Design review of a minibinder against a DUF2190 family protein

Target, the DUF2190 family protein: MGNVFVKSGHVRDILSDATTTVTGAWQFKDAPKAAIQATVVGTGAVTATIVIEASNDGTYALATVIGTITLSGTTSDSDGFTTDAPWKFIRARITAISGTSATVNVTASA

Starting binder, 69 residues: MSIEQHIRISQDFIEDYGGDMSDEEAEEQVRAAAASLAENYSASERRRFARELRRAFREVQRRARRAAQ

Backbone model:
Amino acid sequence: MGNVFVKSGHVRDILSDATTTVTGAWQFKDAPKAAIQATVVGTGAVTATIVIEASNDGTYALATVIGTITLSGTTSDSDGFTTDAPWKFIRARITAISGTSATVNVTASA
Amino acid sequence: MSIEQHIRISQDFIEDYGGDMSDEEAEEQVRAAAASLAENYSASERRRFARELRRAFREVQRRARRAAQ
């Protein structure tokens, strides 16, 4: 039997190669702990704001922000946080992104 | 991101965890995931997304039932 959200030692995509603002799909989160990381890479100065949202019922109107990752770099930046809250669903949203060829990836591991 | 990338991300989840989910949990996951996409994707794209996820759940659950026999 595998773990529900992220198997130990494995990295899972939450958003992949995102170049615009976007809301990711809710993903069932069963693991109590997760480390969440966002990266932005571009050919010059880049910024991005990524919100990590959680919900127990999967509706957009009831989403709770559990973390905000603000990225700013000369060609790249990376930041993240950990959470031990046992939310049922989790998703990532890019609320702002700028910079030439700016590309965001969001991943999780446990 | 394309709708195909969203599908791939969710398919990877279903491969790892879908075999342990009840039919009710699987449907709840599909509806929640598709609803998340309403801000950026058309109804047609969201219906395709939901169909692909339901297909993935059926396949992984079929494999899980065979393995338990």
């Amino acid at each position: 039997m595998g773990n529900v959200f992220v198997k130990s030692g494995h990295v899972r995509d939450i958003l992949s190669d995102a170049t615009t603002t976007v809301t990711g799909a809710w993903q069932f989160k069963d693991a109590p702990k997760a480390a969440i990381q966002a990266t932005v890479v571009g050919t010059g100065a880049v910024t991005a704001t990524i919100v990590i949202e959680a919900s127990n019922d999967g509706t957009y109107a009831l989403a709770t922000v559990i973390g905000t990752i603000t990225l700013s770099g000369t060609t790249s930046d990376s930041d993240g946080f950990t959470t031990d809250a046992p939310w049922k669903f989790i998703r990532a949203r890019i609320t702002a992104i700028s910079g030439t060829s700016a590309t965001v990836n969001v991943t999780a591991s446990a | 991101m394309s709708i195909e990338q969203h599908i791939r991300i969710s398919q990877d989840f279903i491969e790892d965890y879908g075999g342990d989910m009840s039919d009710e949990e699987a449907e709840e996951q599909v509806r929640a995931a598709a609803a998340s996409l309403a801000e950026n994707y058309s109804a047609s794209e969201r219906r395709r997304f939901a169909r692909e996820l339901r297909r993935a759940f059926r396949e992984v659950q079929r494999r899980a039932r065979r393995a338990a026999q």

The target's site combined strand residues, including Arg12 to Leu15, Phe89 and Arg91, with loops, notably Thr21 to Phe28. The binder's first helix lay along target Arg12 to Ser16, while its second followed the loop around target Trp26. All structures, contacts and effects on binding described here were computed rather than measured.

1. My read on R8P was a large predicted loss in affinity. In the binder's first helix, Arg8 had formed a salt bridge with target Asp13 and a hydrogen bond to target Ser16. Proline offers neither and tends to break helices, which may explain why no reliable binding mode emerged.

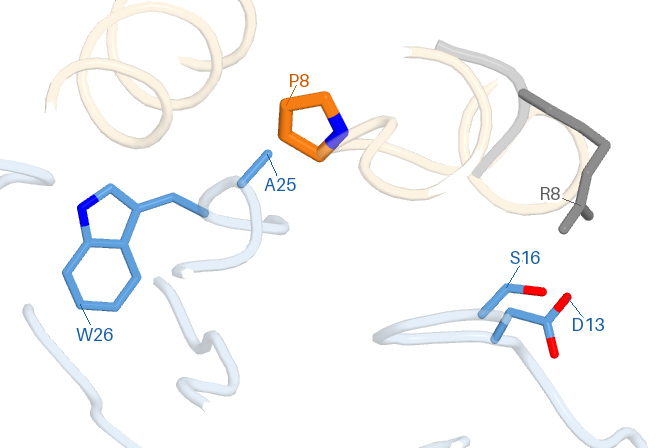
R8P overlaid on the earlier pose, with the old side chain gray, the new one orange, and target Asp13, Ser16, Ala25 and Trp26 blue. Here and below, any dashes link polar atoms that lie close in one sampled model; the text counts only contacts that most of the models share.

2. D20I+Q29D+A32M left a much weaker predicted binder, with no dependable placement. Binder Asp20 had been peripheral, but Gln29 had hydrogen-bonded to the backbone of target Trp26 and Phe28, and binder Ala32 had nestled against target Trp26, Gly58 and Phe89. Added charge or bulk may have suited this aromatic patch poorly.

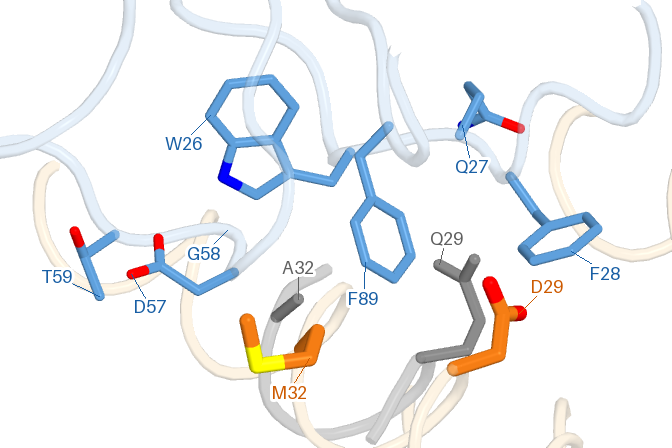
A32M and Q29D near target Trp26, Phe28, Gly58 and Phe89.

3. With F13N applied, predicted binding was enhanced, and this became the working design. Binder Phe13 had rested against target Phe28; asparagine kept that contact, reached target Gln27 and hydrogen-bonded to the Phe28 backbone. Satisfying that backbone plausibly outweighed losses elsewhere, including binder Glu28's salt bridge to target Lys88.

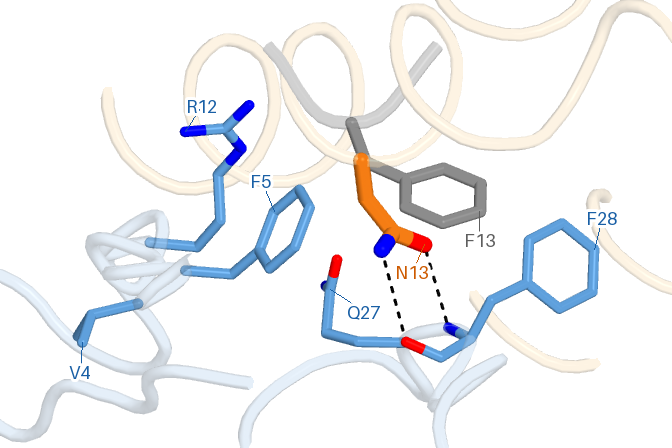
F13N beside target Gln27 and Phe28.

4. Introducing N13D+Q29N+Y41L gave far looser modelled binding and no trustworthy complex. Binder Asn13 and Gln29 had bonded to the backbone of target Phe28 and Trp26, respectively, while binder Tyr41 had grazed target Val22. Charging one side chain and shortening the other may have disrupted those bonds.

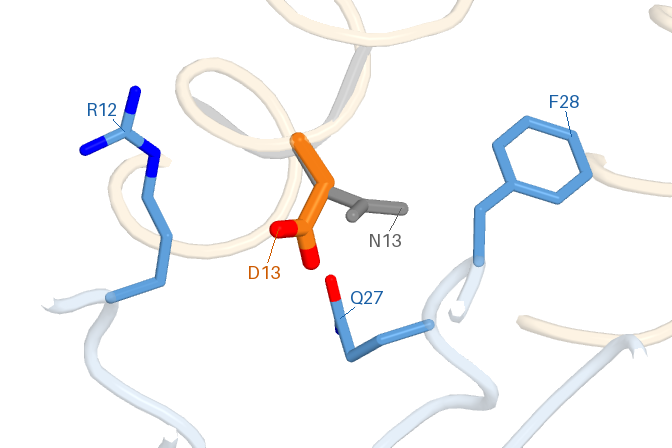
N13D overlaid on the earlier pose, with target Arg12, Gln27 and Phe28.

5. In predicted binding, the M1V+A32E variant was impaired. Binder Met1 had covered target Leu15, Ser16 and Ala18, whereas the shorter valine met Asp17 and Ala18. Binder Glu32 touched target Tyr60, as alanine did in the working design. Either lost hydrophobic contact or the added charge could have been responsible.

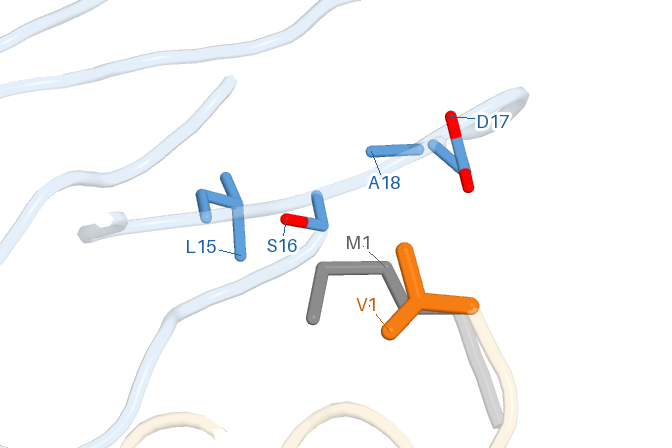
M1V beside target Leu15 to Ala18.

6. I read S10I+Q29R+A33D as a large loss in expected affinity. The binder could no longer be placed with confidence. Isoleucine could not reproduce binder Ser10's hydrogen bond to target Gln27, and the other substitutions put charges at positions that had faced target Ala25, Trp26 and Phe28, where burial was probably costly.

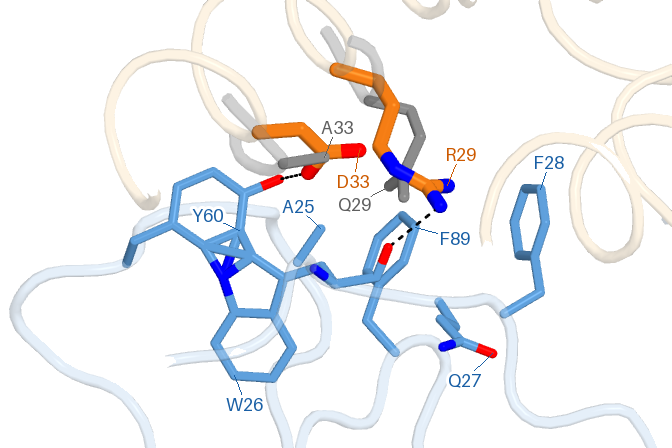
Q29R and A33D near target Ala25, Trp26, Phe28 and Phe89.

7. Y41F left the binder weaker in the prediction. Its loop residue Tyr41 had only brushed target Val22, and phenylalanine made no lasting contact. Neighbouring binder Asn40 also lost its hydrogen bond to the target Thr23 backbone, suggesting an indirect positioning role for the hydroxyl.

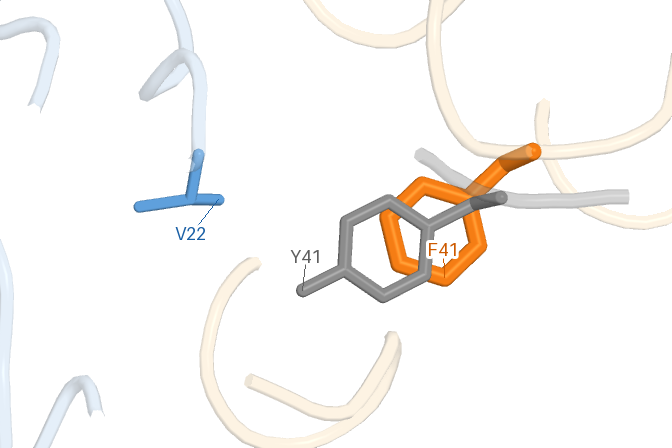
Y41F with target Val22.

8. With H6Q+A33S applied, predicted binding was maintained, and the pair was set aside. Light contacts became hydrogen bonds from binder Gln6 and Ser33 to the backbone of target Thr23 and Trp26, respectively. Losses elsewhere, including binder Asp16's salt bridge with target Arg12, may have offset them.

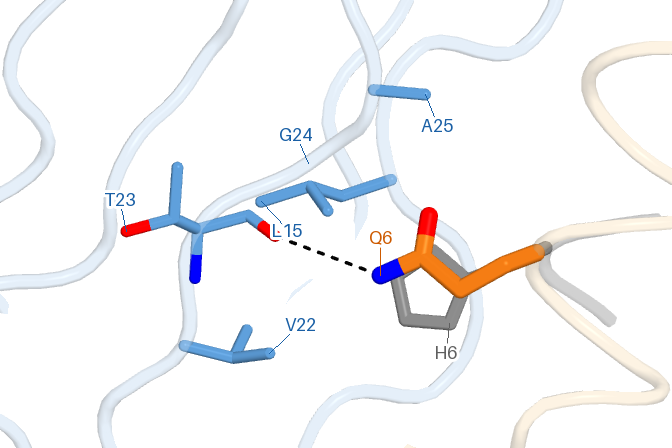
H6Q near target Leu15 and Val22 to Ala25.

9. Introducing R8T+Y17L+S36F produced far looser predicted binding, without a credible bound arrangement. The substitutions removed binder Arg8, partner of target Asp13; binder Tyr17, which lay against target Phe28 and Asp30; and binder Ser36, which hydrogen-bonded to target Trp26 and Arg91. Phenylalanine may also have crowded that polar spot.

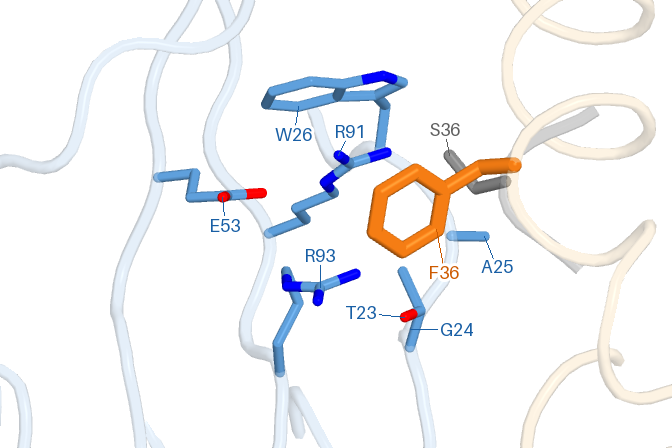
S36F overlaid on the earlier pose, with target Gly24, Trp26 and Arg91.

10. For modelled binding, the H6Q+L37I variant was improved, and it became the working design. Binder Gln6 again bonded to the target Thr23 backbone, while binder Ile37 extended leucine's contact with target Ala25 to Gly24. Binder Ser36 exchanged its bond to target Trp26 for one to the Gly24 backbone. The pair apparently fitted this loop better, though neither substitution was tested alone.

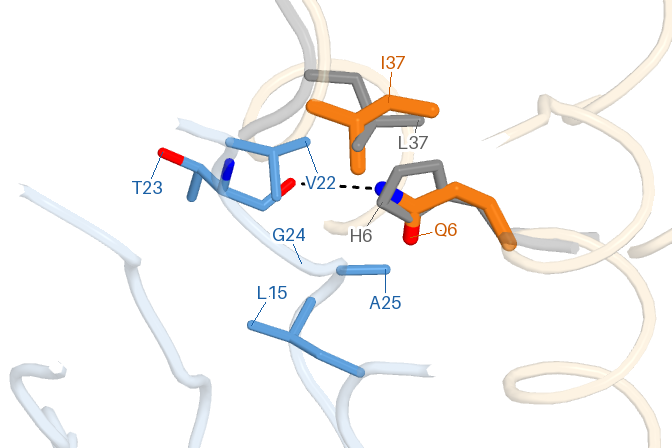
H6Q and L37I along target Val22 to Ala25.

11. My reading of Q6V+N13F was a large drop in predicted affinity. No reliable complex emerged. Neither hydrophobic side chain could replace the hydrogen bonds from binder Gln6 and Asn13 to the backbone of target Thr23 and Phe28, a plausible cause of the decline.

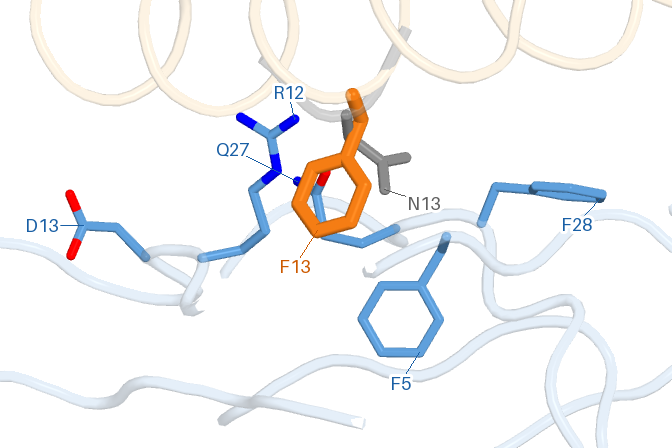
N13F near target Arg12, Gln27 and Phe28.

12. Q29F left an about equally good predicted binder and was not kept. Binder Gln29's hydrogen bond to the target Trp26 backbone gave way to packing against that residue, while contacts with target Phe28 and Phe89 remained. Hydrophobic contact apparently compensated for the bond.

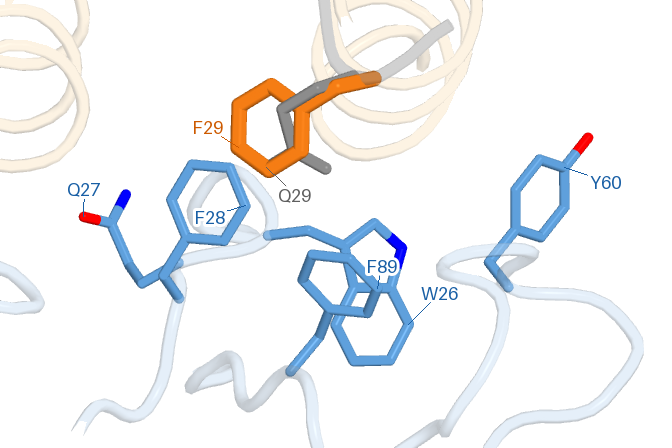
Q29F among target Trp26, Phe28 and Phe89.

13. With D20H applied, computed binding held about level, and the working design stayed as it was. Neither aspartate nor histidine at this binder loop position engaged the target consistently, which probably explained the indifference.

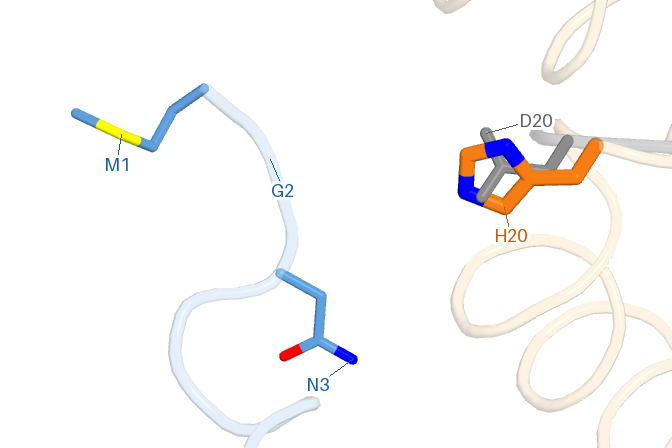
D20H with target Met1, Gly2 and Asn3.

14. Introducing I9Q+D16E led to much looser predicted binding and an unresolved placement. Binder Ile9 had sat against the target strand from Asp13 to Leu15, and binder Asp16 had formed a salt bridge with target Arg12. Glutamine made a hydrophobic contact polar, while the longer glutamate may have misaligned the charge pair.

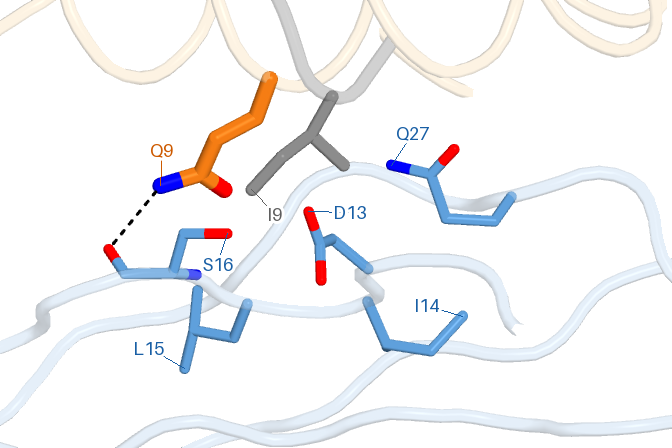
I9Q beside target Asp13, Ile14 and Leu15.

15. In expected binding, the E28R+Q29L+A33S variant was improved, and all three substitutions entered the working design. Binder Leu29 gave up glutamine's hydrogen bond but stayed against target Phe28 and Phe89, while binder Ser33 took over bonding to the target Trp26 backbone and met target Ala25. Binder Arg28 only skimmed target Thr59. Sharing packing and bonding between two positions may have helped, as may new contacts from binder Met21, Asn40 and Phe49.

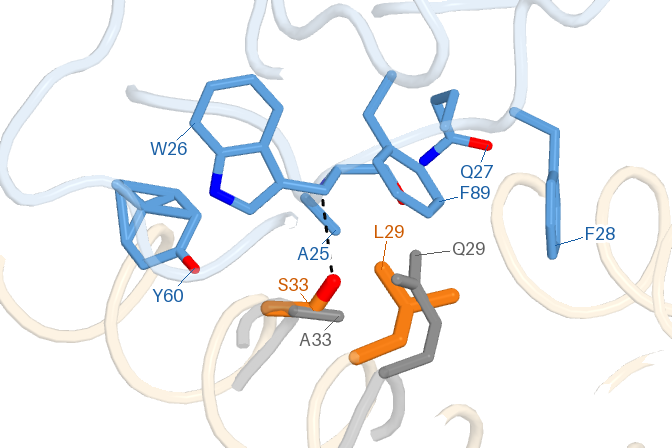
Q29L and A33S beside target Ala25, Trp26, Phe28 and Phe89.

16. I read I9M+S10D+A32I as a large loss in modelled affinity. Local contacts did not explain it: binder Met9 still covered the target strand, binder Asp10 still bonded to target Gln27, and binder Ile32 traded target Tyr60 for Trp26, Gly58 and Phe89. The cost may have arisen elsewhere, since binder Gln5, Gln6 and Arg8 lost polar links to target Asp17, Thr23 and Asp13.

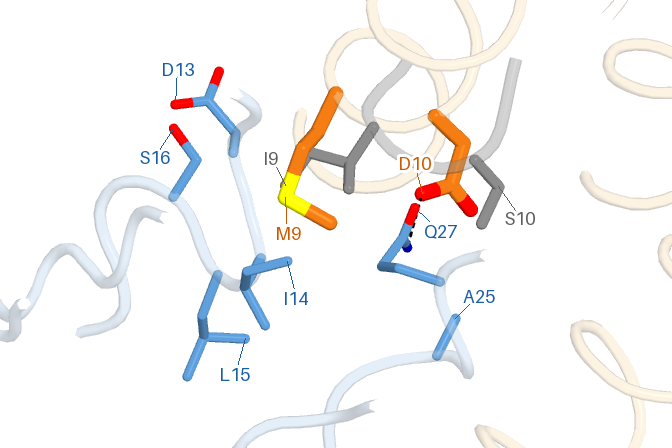
I9M and S10D near target Asp13 to Ser16 and Gln27.

17. I9A left a weaker predicted binder. Alanine scarcely reached the target strand that binder Ile9 had covered. The salt bridge from binder Arg8 to target Asp13 and the hydrogen bond from binder Ser10 to target Gln27 also disappeared, suggesting that isoleucine's bulk helped seat the first helix.

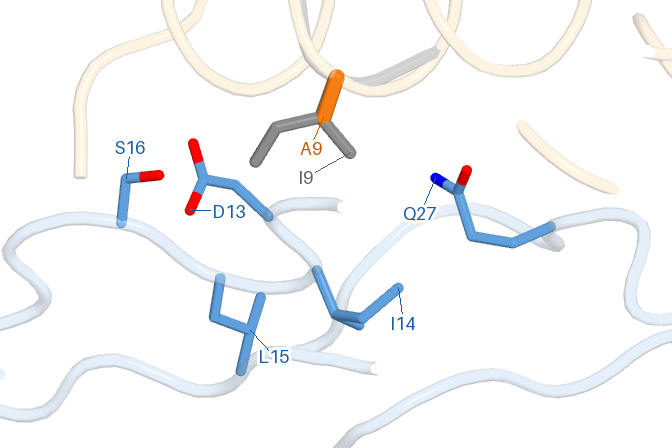
I9A with target Asp13, Ile14, Leu15 and Gln27.

18. With R28D+A32L+S36D applied, predicted binding was greatly reduced. Binder Asp36 gained a salt bridge to target Arg91 and a hydrogen bond to target Trp26, binder Leu32 met target Thr59 instead of Tyr60, and binder Asp28 made no consistent contact. However, binder Ser33 lost its hold on target Ala25 and Trp26, and binder Ile37 left target Gly24. The larger side chains may have shifted the second helix along the loop.

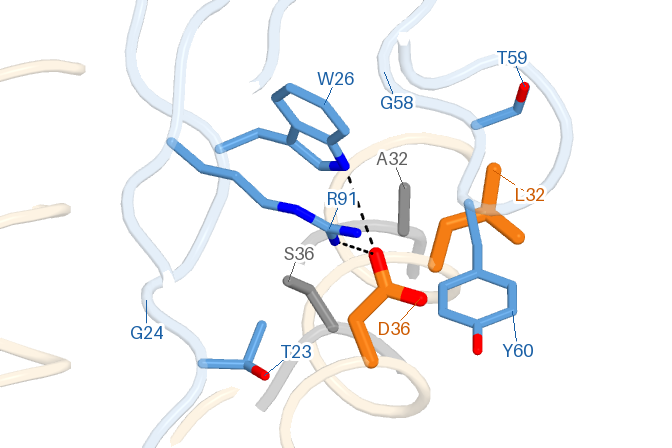
S36D and A32L near target Trp26, Thr59, Tyr60 and Arg91.

19. Introducing D12E gave essentially steady predicted binding, and it was not kept. Binder Asp12 had made only glancing contact with target Arg12. Glutamate brought its negative charge near target Asp13, apparently at little cost.

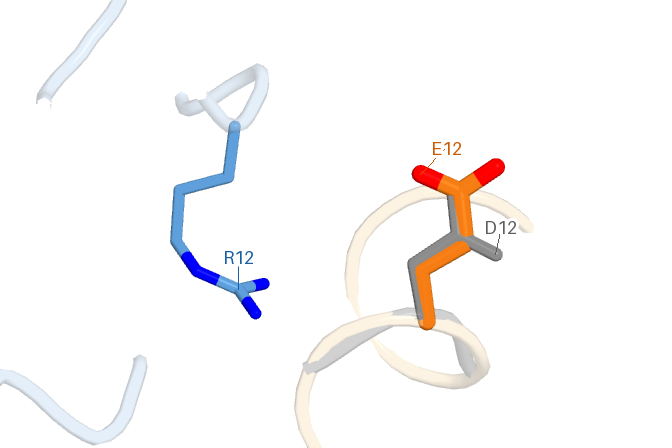
D12E with target Arg12.

The best design was that of step 15, carrying H6Q+F13N+E28R+Q29L+A33S+L37I. It was predicted to bind far better than the start, with a confidently modelled interface.

Final binder: MSIEQQIRISQDNIEDYGGDMSDEEAERLVRASAASIAENYSASERRRFARELRRAFREVQRRARRAAQ

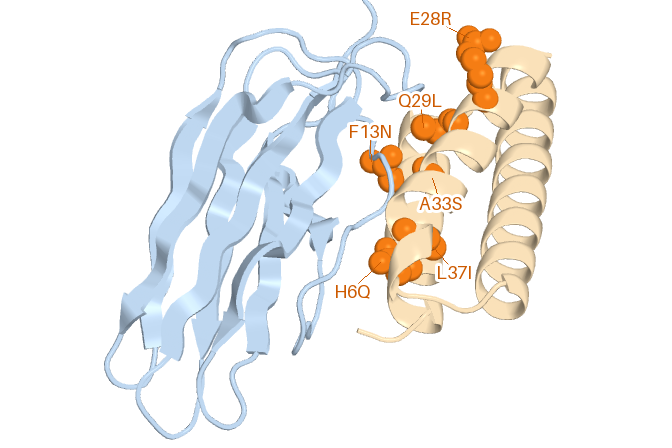
The final complex, with the target pale blue, the binder pale orange and side chains changed from the start as orange spheres.

Overall, the predictions favored neutral polar side chains that hydrogen-bonded to the target's loop backbone: binder Gln6 to Thr23, Asn13 to Phe28, Ser33 to Trp26, Ser36 to Gly24, and Asn40 to Thr21 and Thr23. Among these, only Asn13 showed its benefit in isolation. They also favored hydrophobic packing, with binder Ile9 on the target strand, binder Met21 and Leu29 against target Phe28 and Phe89, and binder Ile37 over target Gly24 and Ala25. Binder Arg8 and Asp16 supplied complementary charges for target Asp13 and Arg12, and tyrosine was preferred to phenylalanine at binder position 41.

The predictions argued against proline at binder position 8 and against shrinking binder Ile9. More tentatively, because these came only in combinations, they disfavored enlarging binder Ala32 or Ser36 and placing charges at binder positions 13, 29 or 33, which faced the target's aromatic loop residues.